Biochemist: The target is a VOC family protein from Thermoactinomycetaceae.

Target sequence: MLHHVGIEVRNLQRSIQFYRKWFGFLVERTEILGGERLAFLKLNDFRIELVEDYPRSSGFSIVHLAFQVKDLKKTIEEMKKQGLKITEPVAHLENGWRNAFIQGPDQEEIELIEFPDQ

Starting binder: SDEDLSKYSDEEAIEILMKRLSEKLEAFKEARAKGEDTEAQRISLIESLVKTLARAPESHAKGKVSEKRLKKLRALMQDILKALNQ

Predicted starting complex, target first:
Amino acid sequence: MLHHVGIEVRNLQRSIQFYRKWFGFLVERTEILGGERLAFLKLNDFRIELVEDYPRSSGFSIVHLAFQVKDLKKTIEEMKKQGLKITEPVAHLENGWRNAFIQGPDQEEIELIEFPDQ
Amino acid sequence: SDEDLSKYSDEEAIEILMKRLSEKLEAFKEARAKGEDTEAQRISLIESLVKTLARAPESHAKGKVSEKRLKKLRALMQDILKALNQ
Repeated sequence: MLHHVGIEVRNLQRSIQFYRKWFGFLVERTEILGGERLAFLKLNDFRIELVEDYPRSSGFSIVHLAFQVKDLKKTIEEMKKQGLKITEPVAHLENGWRNAFIQGPDQEEIELIEFPDQ
Repeated sequence: SDEDLSKYSDEEAIEILMKRLSEKLEAFKEARAKGEDTEAQRISLIESLVKTLARAPESHAKGKVSEKRLKKLRALMQDILKALNQ
């Protein structure tokens, strides 16, 4: 299930105000995860994640899709068997999430997220 | 492809991307009406939408995209999100 679309931005607060003013997003929350300043913004059920990347490593903002998975380690093991490139291994985040990054067939960055059991 | 937009002004580039978004939206609606599996088209539409939205803040900060264009982009975004919720 798609959870959010991540966007790398140069200035987090400036971008938050832009998406609020011109596109009507509401701030769901702001966080620091893995040393990165970020904000989750929502418009109805559509979620974007603004991640501050300073200094920026590329010319335009990098966009990634993030999908929720039920069992991250099992999913990553199966993807490795299928020959997919794991670009960032499974990590534990400060908020209790686990995530990993893979490379899609067109070299796109894709995030996989597992939430704690309830 | 949308990656070679450097020869266009920022407003022209956003207009081109919005036209491509509109075409993707109509293709998605047509496939859904035919009962086809639209999951790949849904994901492609979402990705293209966000890439277009993400271009707007920097272009606007440079004075290179009008408020009128931003309002049109918002309207297109709302149409896409409405279609994705059906």

Structural biologist: Every structure and outcome here reflects a computed view of the interface, not a laboratory measurement.

Biochemist: What does the first step, V50I + R55V + R74K, do?

Structural biologist: It ranks far worse than the starting design, which stays the template, our running best. Binder V50, on helix 2, sits among target V5, I7, F46 and V63. Binder R74, on helix 3, rests on target F23, while R55 has no steady partner. The variant has no reliable placement, and the edits can't be judged separately.

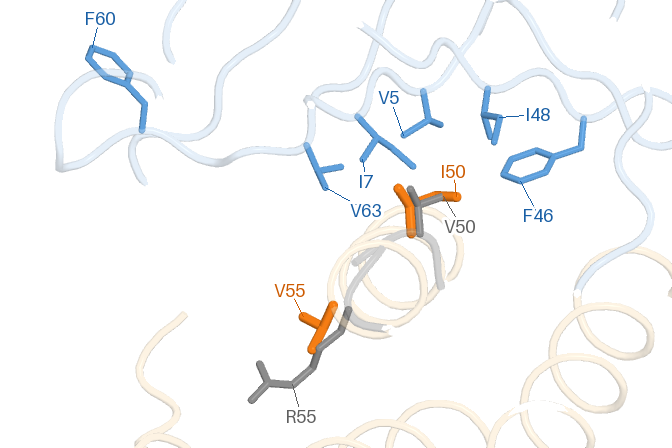
V50I and R55V near target V5, I7, F46, F60 and V63, with old side chains gray, new ones orange and target residues blue. Here and below, any dashes link polar atoms that lie close in one sampled model; the text follows the consensus of the predictions, so the two can differ.

Biochemist: What about R55G?

Structural biologist: That ranks worse, and its position on the target is uncertain. No lasting contact of R55 is there to lose, so perhaps flexible glycine destabilizes helix 2.

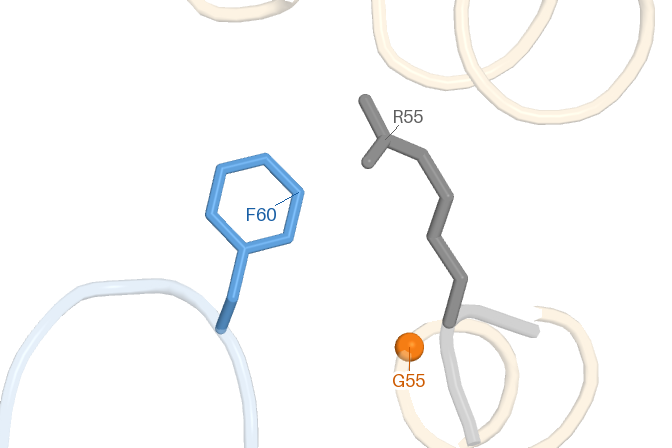
R55G beside target F60.

Biochemist: And R74Q?

Structural biologist: Far worse, with no convincing binding mode. Arginine's long side chain may cover target F23 in a way that shorter, neutral glutamine can't match.

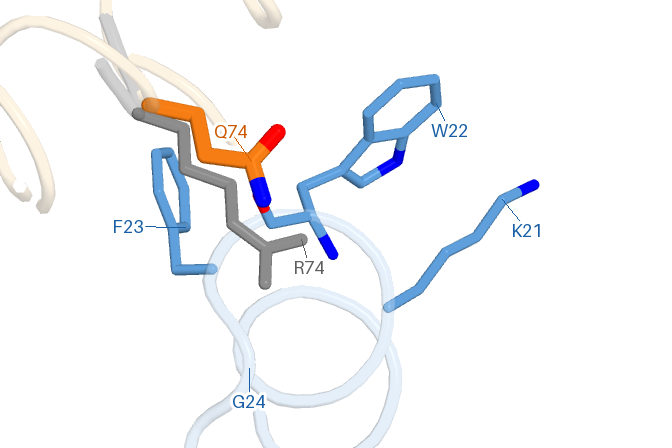
R74Q near target K21, W22, F23 and G24.

Biochemist: How does K51A + V65I + L73F fare?

Structural biologist: It ranks worse. Alanine gives up binder K51's contact with target V63, loop position 65 stays clear of the target, and F73 meets target F23 as leucine did. Binder L49 and L53 gain aromatic neighbors, but M77 loses target L43. No single edit can be blamed.

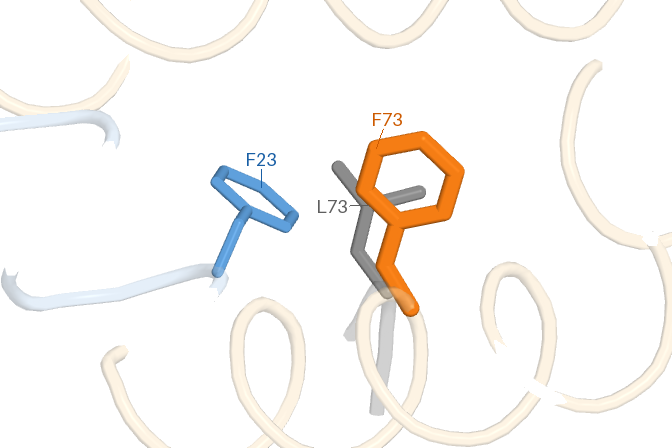
L73F beside target F23.

Biochemist: What happens with M77V?

Structural biologist: The design ranks worse. From helix 3, methionine spans target F23, F25 and L43, whereas valine keeps only F23. Contacts also shift along helix 2, bringing binder E47 near the like charge of target E108. Valine is probably too short for this hydrophobic patch.

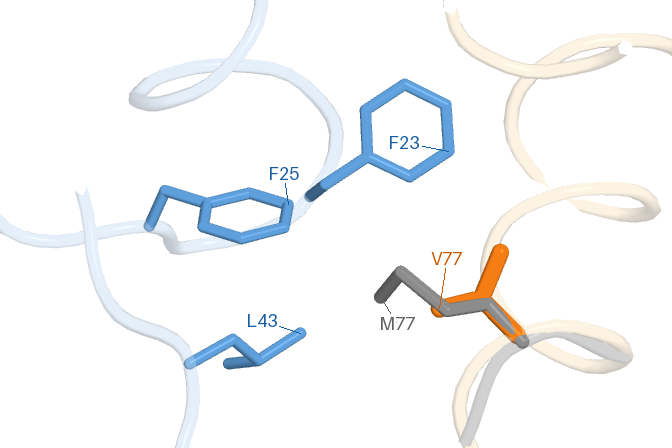
M77V with target F23, F25 and L43.

Biochemist: And A54K?

Structural biologist: It ranks far worse. Binder A54, on helix 2, just grazes target I7, Y19 and V63. With lysine the complex is poorly defined, plausibly because a long, charged side chain doesn't fit that largely nonpolar space.

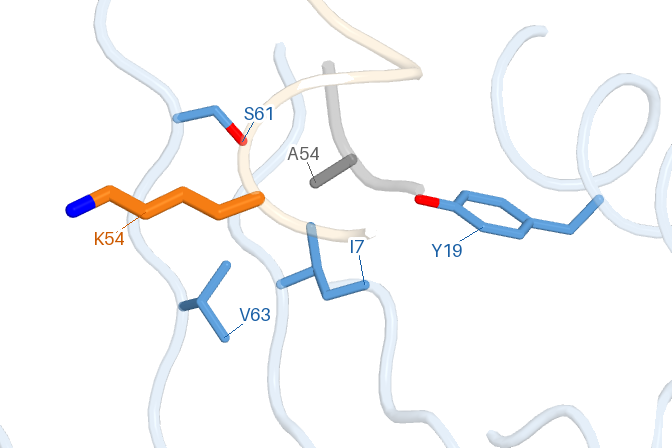
A54K among target I7, Y19, S61 and V63.

Biochemist: What does K71I give?

Structural biologist: This one ranks better and becomes the template. Binder K71, on helix 3, only brushes target W22, and isoleucine has no consistent target contact. Binder L53 even loses its backbone hydrogen bond to target Y19, so the contacts don't explain the gain.

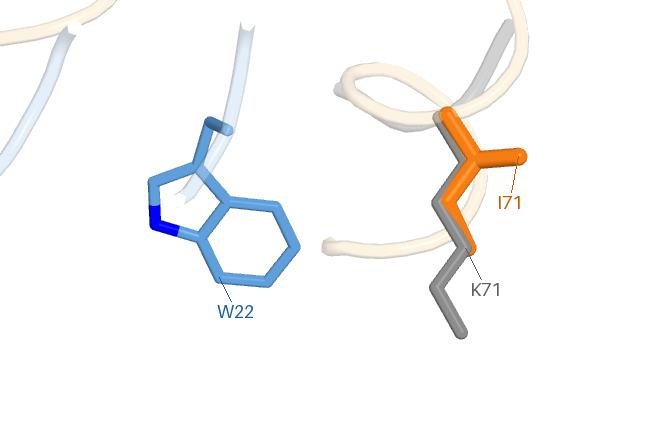
K71I near target W22.

Biochemist: How about L53V + L70M + M77K?

Structural biologist: Together they rank far worse, leaving no trustworthy complex. In the template, binder L53 touches target F23, L70 lies against target F18 and W22, and M77 covers its hydrophobic patch. Burying a lysine there could be costly, though this step doesn't isolate it.

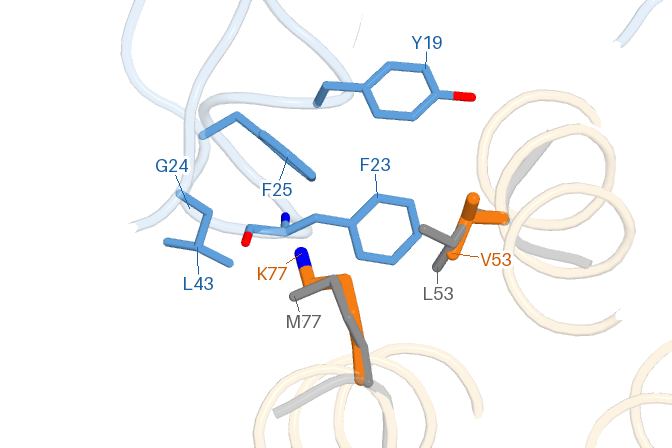
M77K and L53V laid onto the template's pose, near target Y19, F23, F25 and L43.

Biochemist: And L53A + E67L + L81F?

Structural biologist: Far worse than the template, with no dependable placement. The edits shrink binder L53 at target F23, remove E67's charge beside target W22, and enlarge L81 against target L43 and F46. Any of them might be responsible.

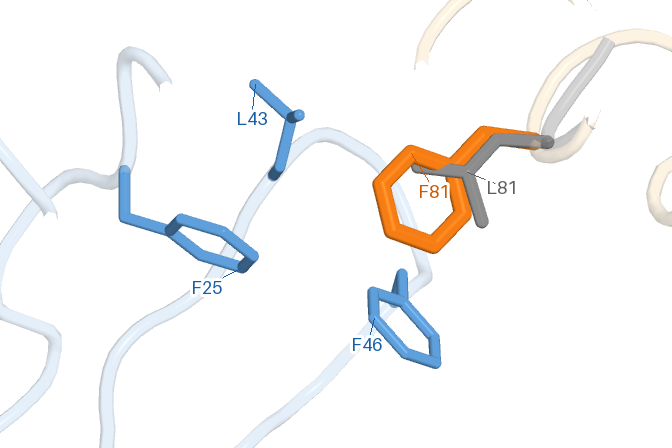
L81F laid onto the template's pose, beside target F25, L43 and F46.

Biochemist: What does E67M do alone?

Structural biologist: It ranks far worse, and the prediction settles on no clear arrangement. Binder E67, on helix 3, leans on target W22. Methionine would seem a reasonable partner for tryptophan, so that contact doesn't explain the drop.

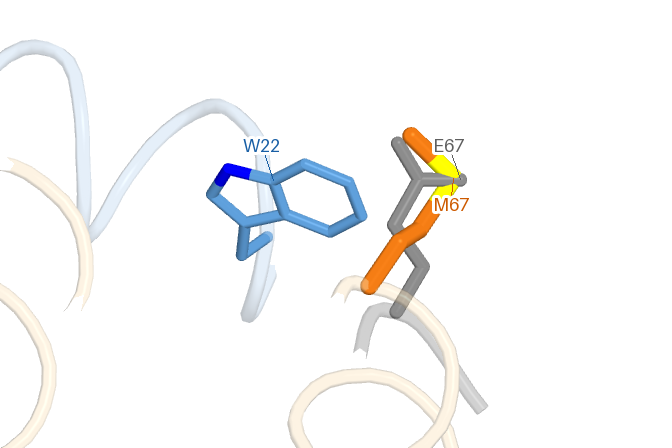
E67M beside target W22.

Biochemist: And A56L?

Structural biologist: That ranks better, so it joins K71I in the template. Like alanine, leucine on helix 2 meets target F18 and F23, but it probably fills the space by those rings more fully. Binder L53 regains its hydrogen bond to target Y19, A61 reaches target R14 and L70 adds target F23, while H60 loses target W22.

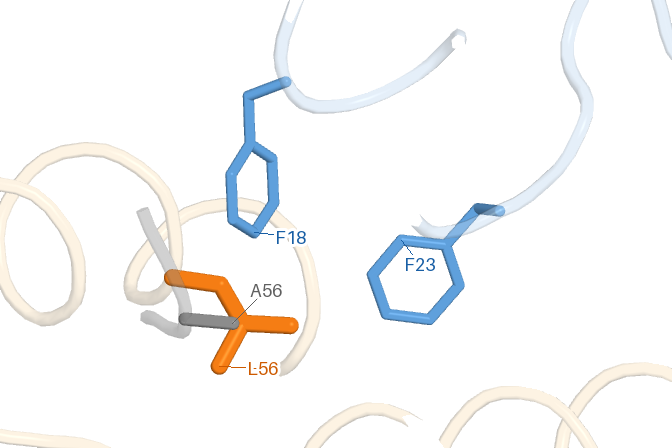
A56L with target F18 and F23.

Biochemist: What comes of L70P?

Structural biologist: The ranking is far worse, with no credible docking. Binder L70 nestles among target F18, W22 and F23. Proline probably both strips away that packing and distorts helix 3, since it lacks a backbone amide hydrogen.

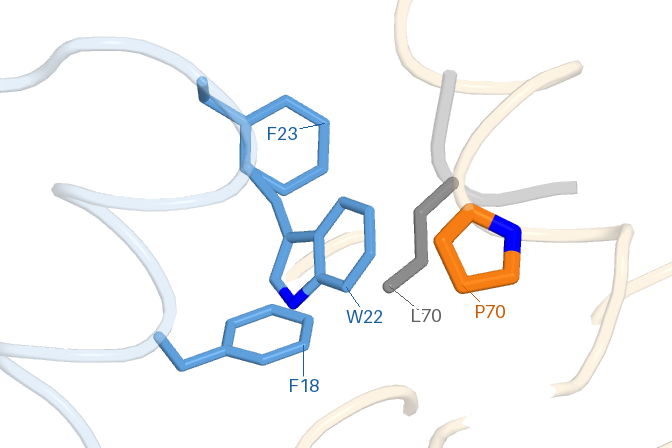
L70P with target F18, W22 and F23.

Biochemist: How does R55A + P57F + R74Q compare?

Structural biologist: It ranks far worse. Binder A55 presses against target F60, which arginine only skimmed. Replacing P57 keeps target F18 but trades target Y19 for R14 and S15. Binder Q74 keeps target F23 and adds W22, hydrogen-bonding to its backbone. Meanwhile, binder L53's hydrogen bond goes, as do the contacts of A54 with target I7 and A61 with target R14. R74Q is a suspect, given its earlier result alone.

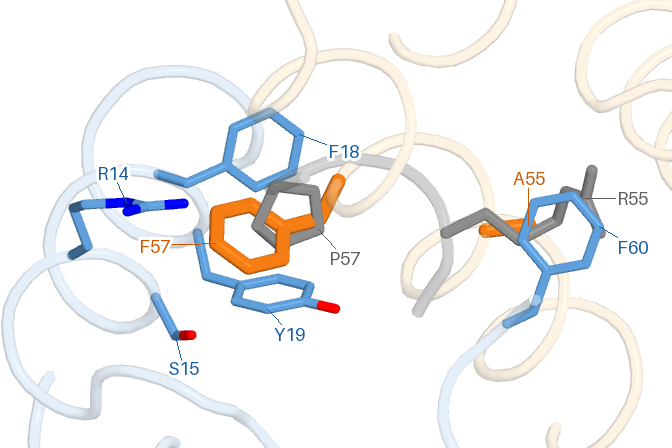
P57F and R55A near target R14, S15, F18, Y19 and F60.

Biochemist: And V50G + A61D + M77L?

Structural biologist: The trio ranks better, and all three enter the template. Binder G50 retains only faint contact with target V5, I7 and V63, while L53 gains packing against target Y19 and F46. At the end of helix 2, D61 turns a simple contact with target R14 into a salt bridge. Binder L77 keeps methionine's partners, target F23, F25 and L43. The charge pairing may help, but no edit earns the credit alone.

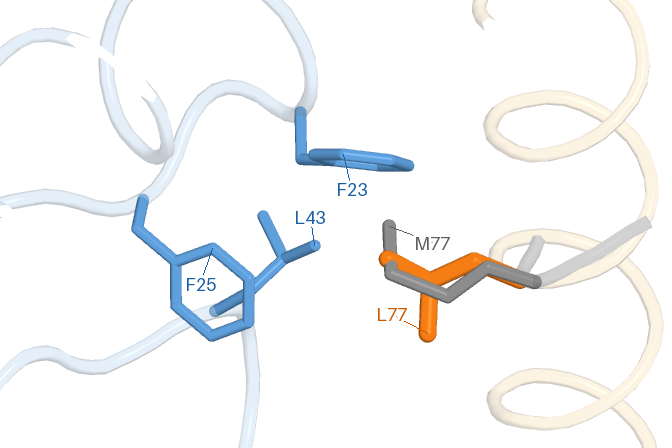
M77L with target F23, F25 and L43.

Biochemist: What about E47V + R74Q + L81K?

Structural biologist: That combination ranks far worse. Binder V47 touches target L65 as glutamate did, and Q74 again adds packing and a backbone hydrogen bond at target W22. Binder K81 keeps target L43 but loses F46, and L77 slips off target F25. Charge on this hydrophobic patch may hurt, although R74Q clouds the attribution.

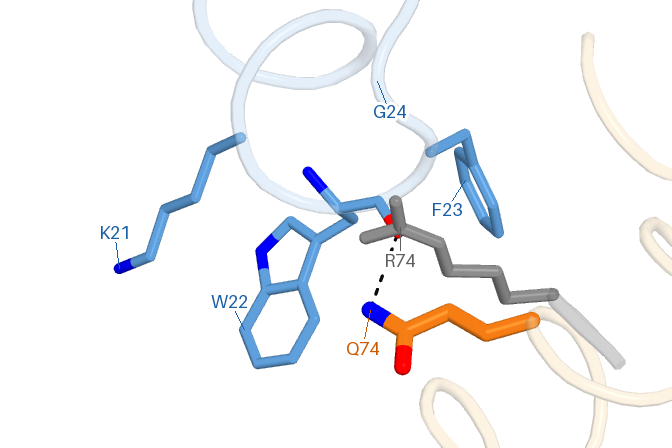
R74Q near target K21, W22, F23 and G24.

Biochemist: And I43N?

Structural biologist: It ranks worse. Asparagine on helix 2 still touches target F67, but its polar amide is presumably a poorer match for the ring than isoleucine.

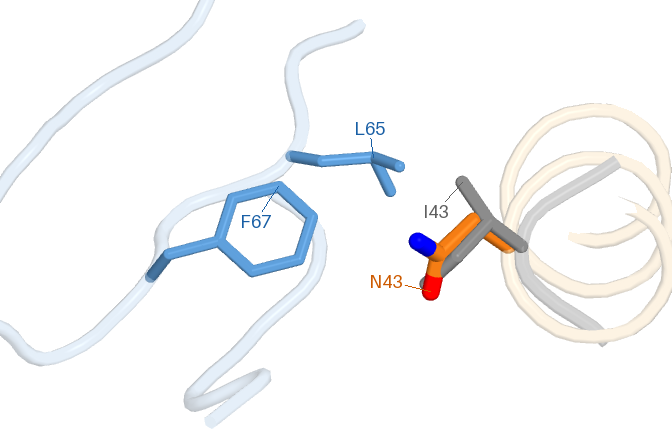
I43N near target L65 and F67.

Biochemist: Which design is best overall?

Structural biologist: The template carrying V50G + A56L + A61D + K71I + M77L. It ranks far better than the start, with a confidently predicted interface.

Final binder: SDEDLSKYSDEEAIEILMKRLSEKLEAFKEARAKGEDTEAQRISLIESLGKTLARLPESHDKGKVSEKRLIKLRALLQDILKALNQ

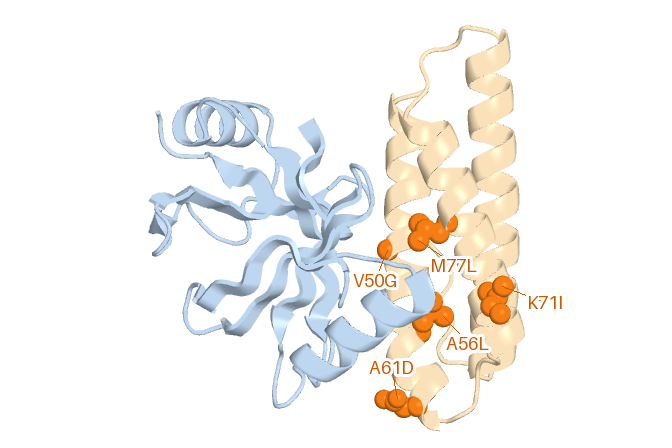
The final complex, with the target pale blue, the binder pale orange and side chains that differ from the start as orange spheres.

Biochemist: So what does this target want from a binder?

Structural biologist: The predictions favor hydrophobic side chains from helices 2 and 3 over target F18, Y19, W22 and F23. Binder L53, L56, P57, L70 and L73 cover that aromatic cluster, and L53's backbone hydrogen-bonds to target Y19. Leucines at binder 77 and 81 extend the cover to target F25, L43 and F46, and isoleucine at 43 suits target F67.

Small residues at binder 50 and 54 fit the strand surface around target I7, and aspartate at 61 pairs with target R14, though G50 and D61 appear only within a group of edits. The predictions also favor keeping binder E67 and R74 beside the aromatic cluster, and isoleucine at 71 for reasons the contacts leave open.

They disfavor lysine at binder 54, valine at 77, asparagine at 43, methionine at 67, glutamine at 74, and the helix-weakening glycine at 55 and proline at 70. Lysine at 77 or 81 also looks unfavorable, but that evidence comes only from combined edits.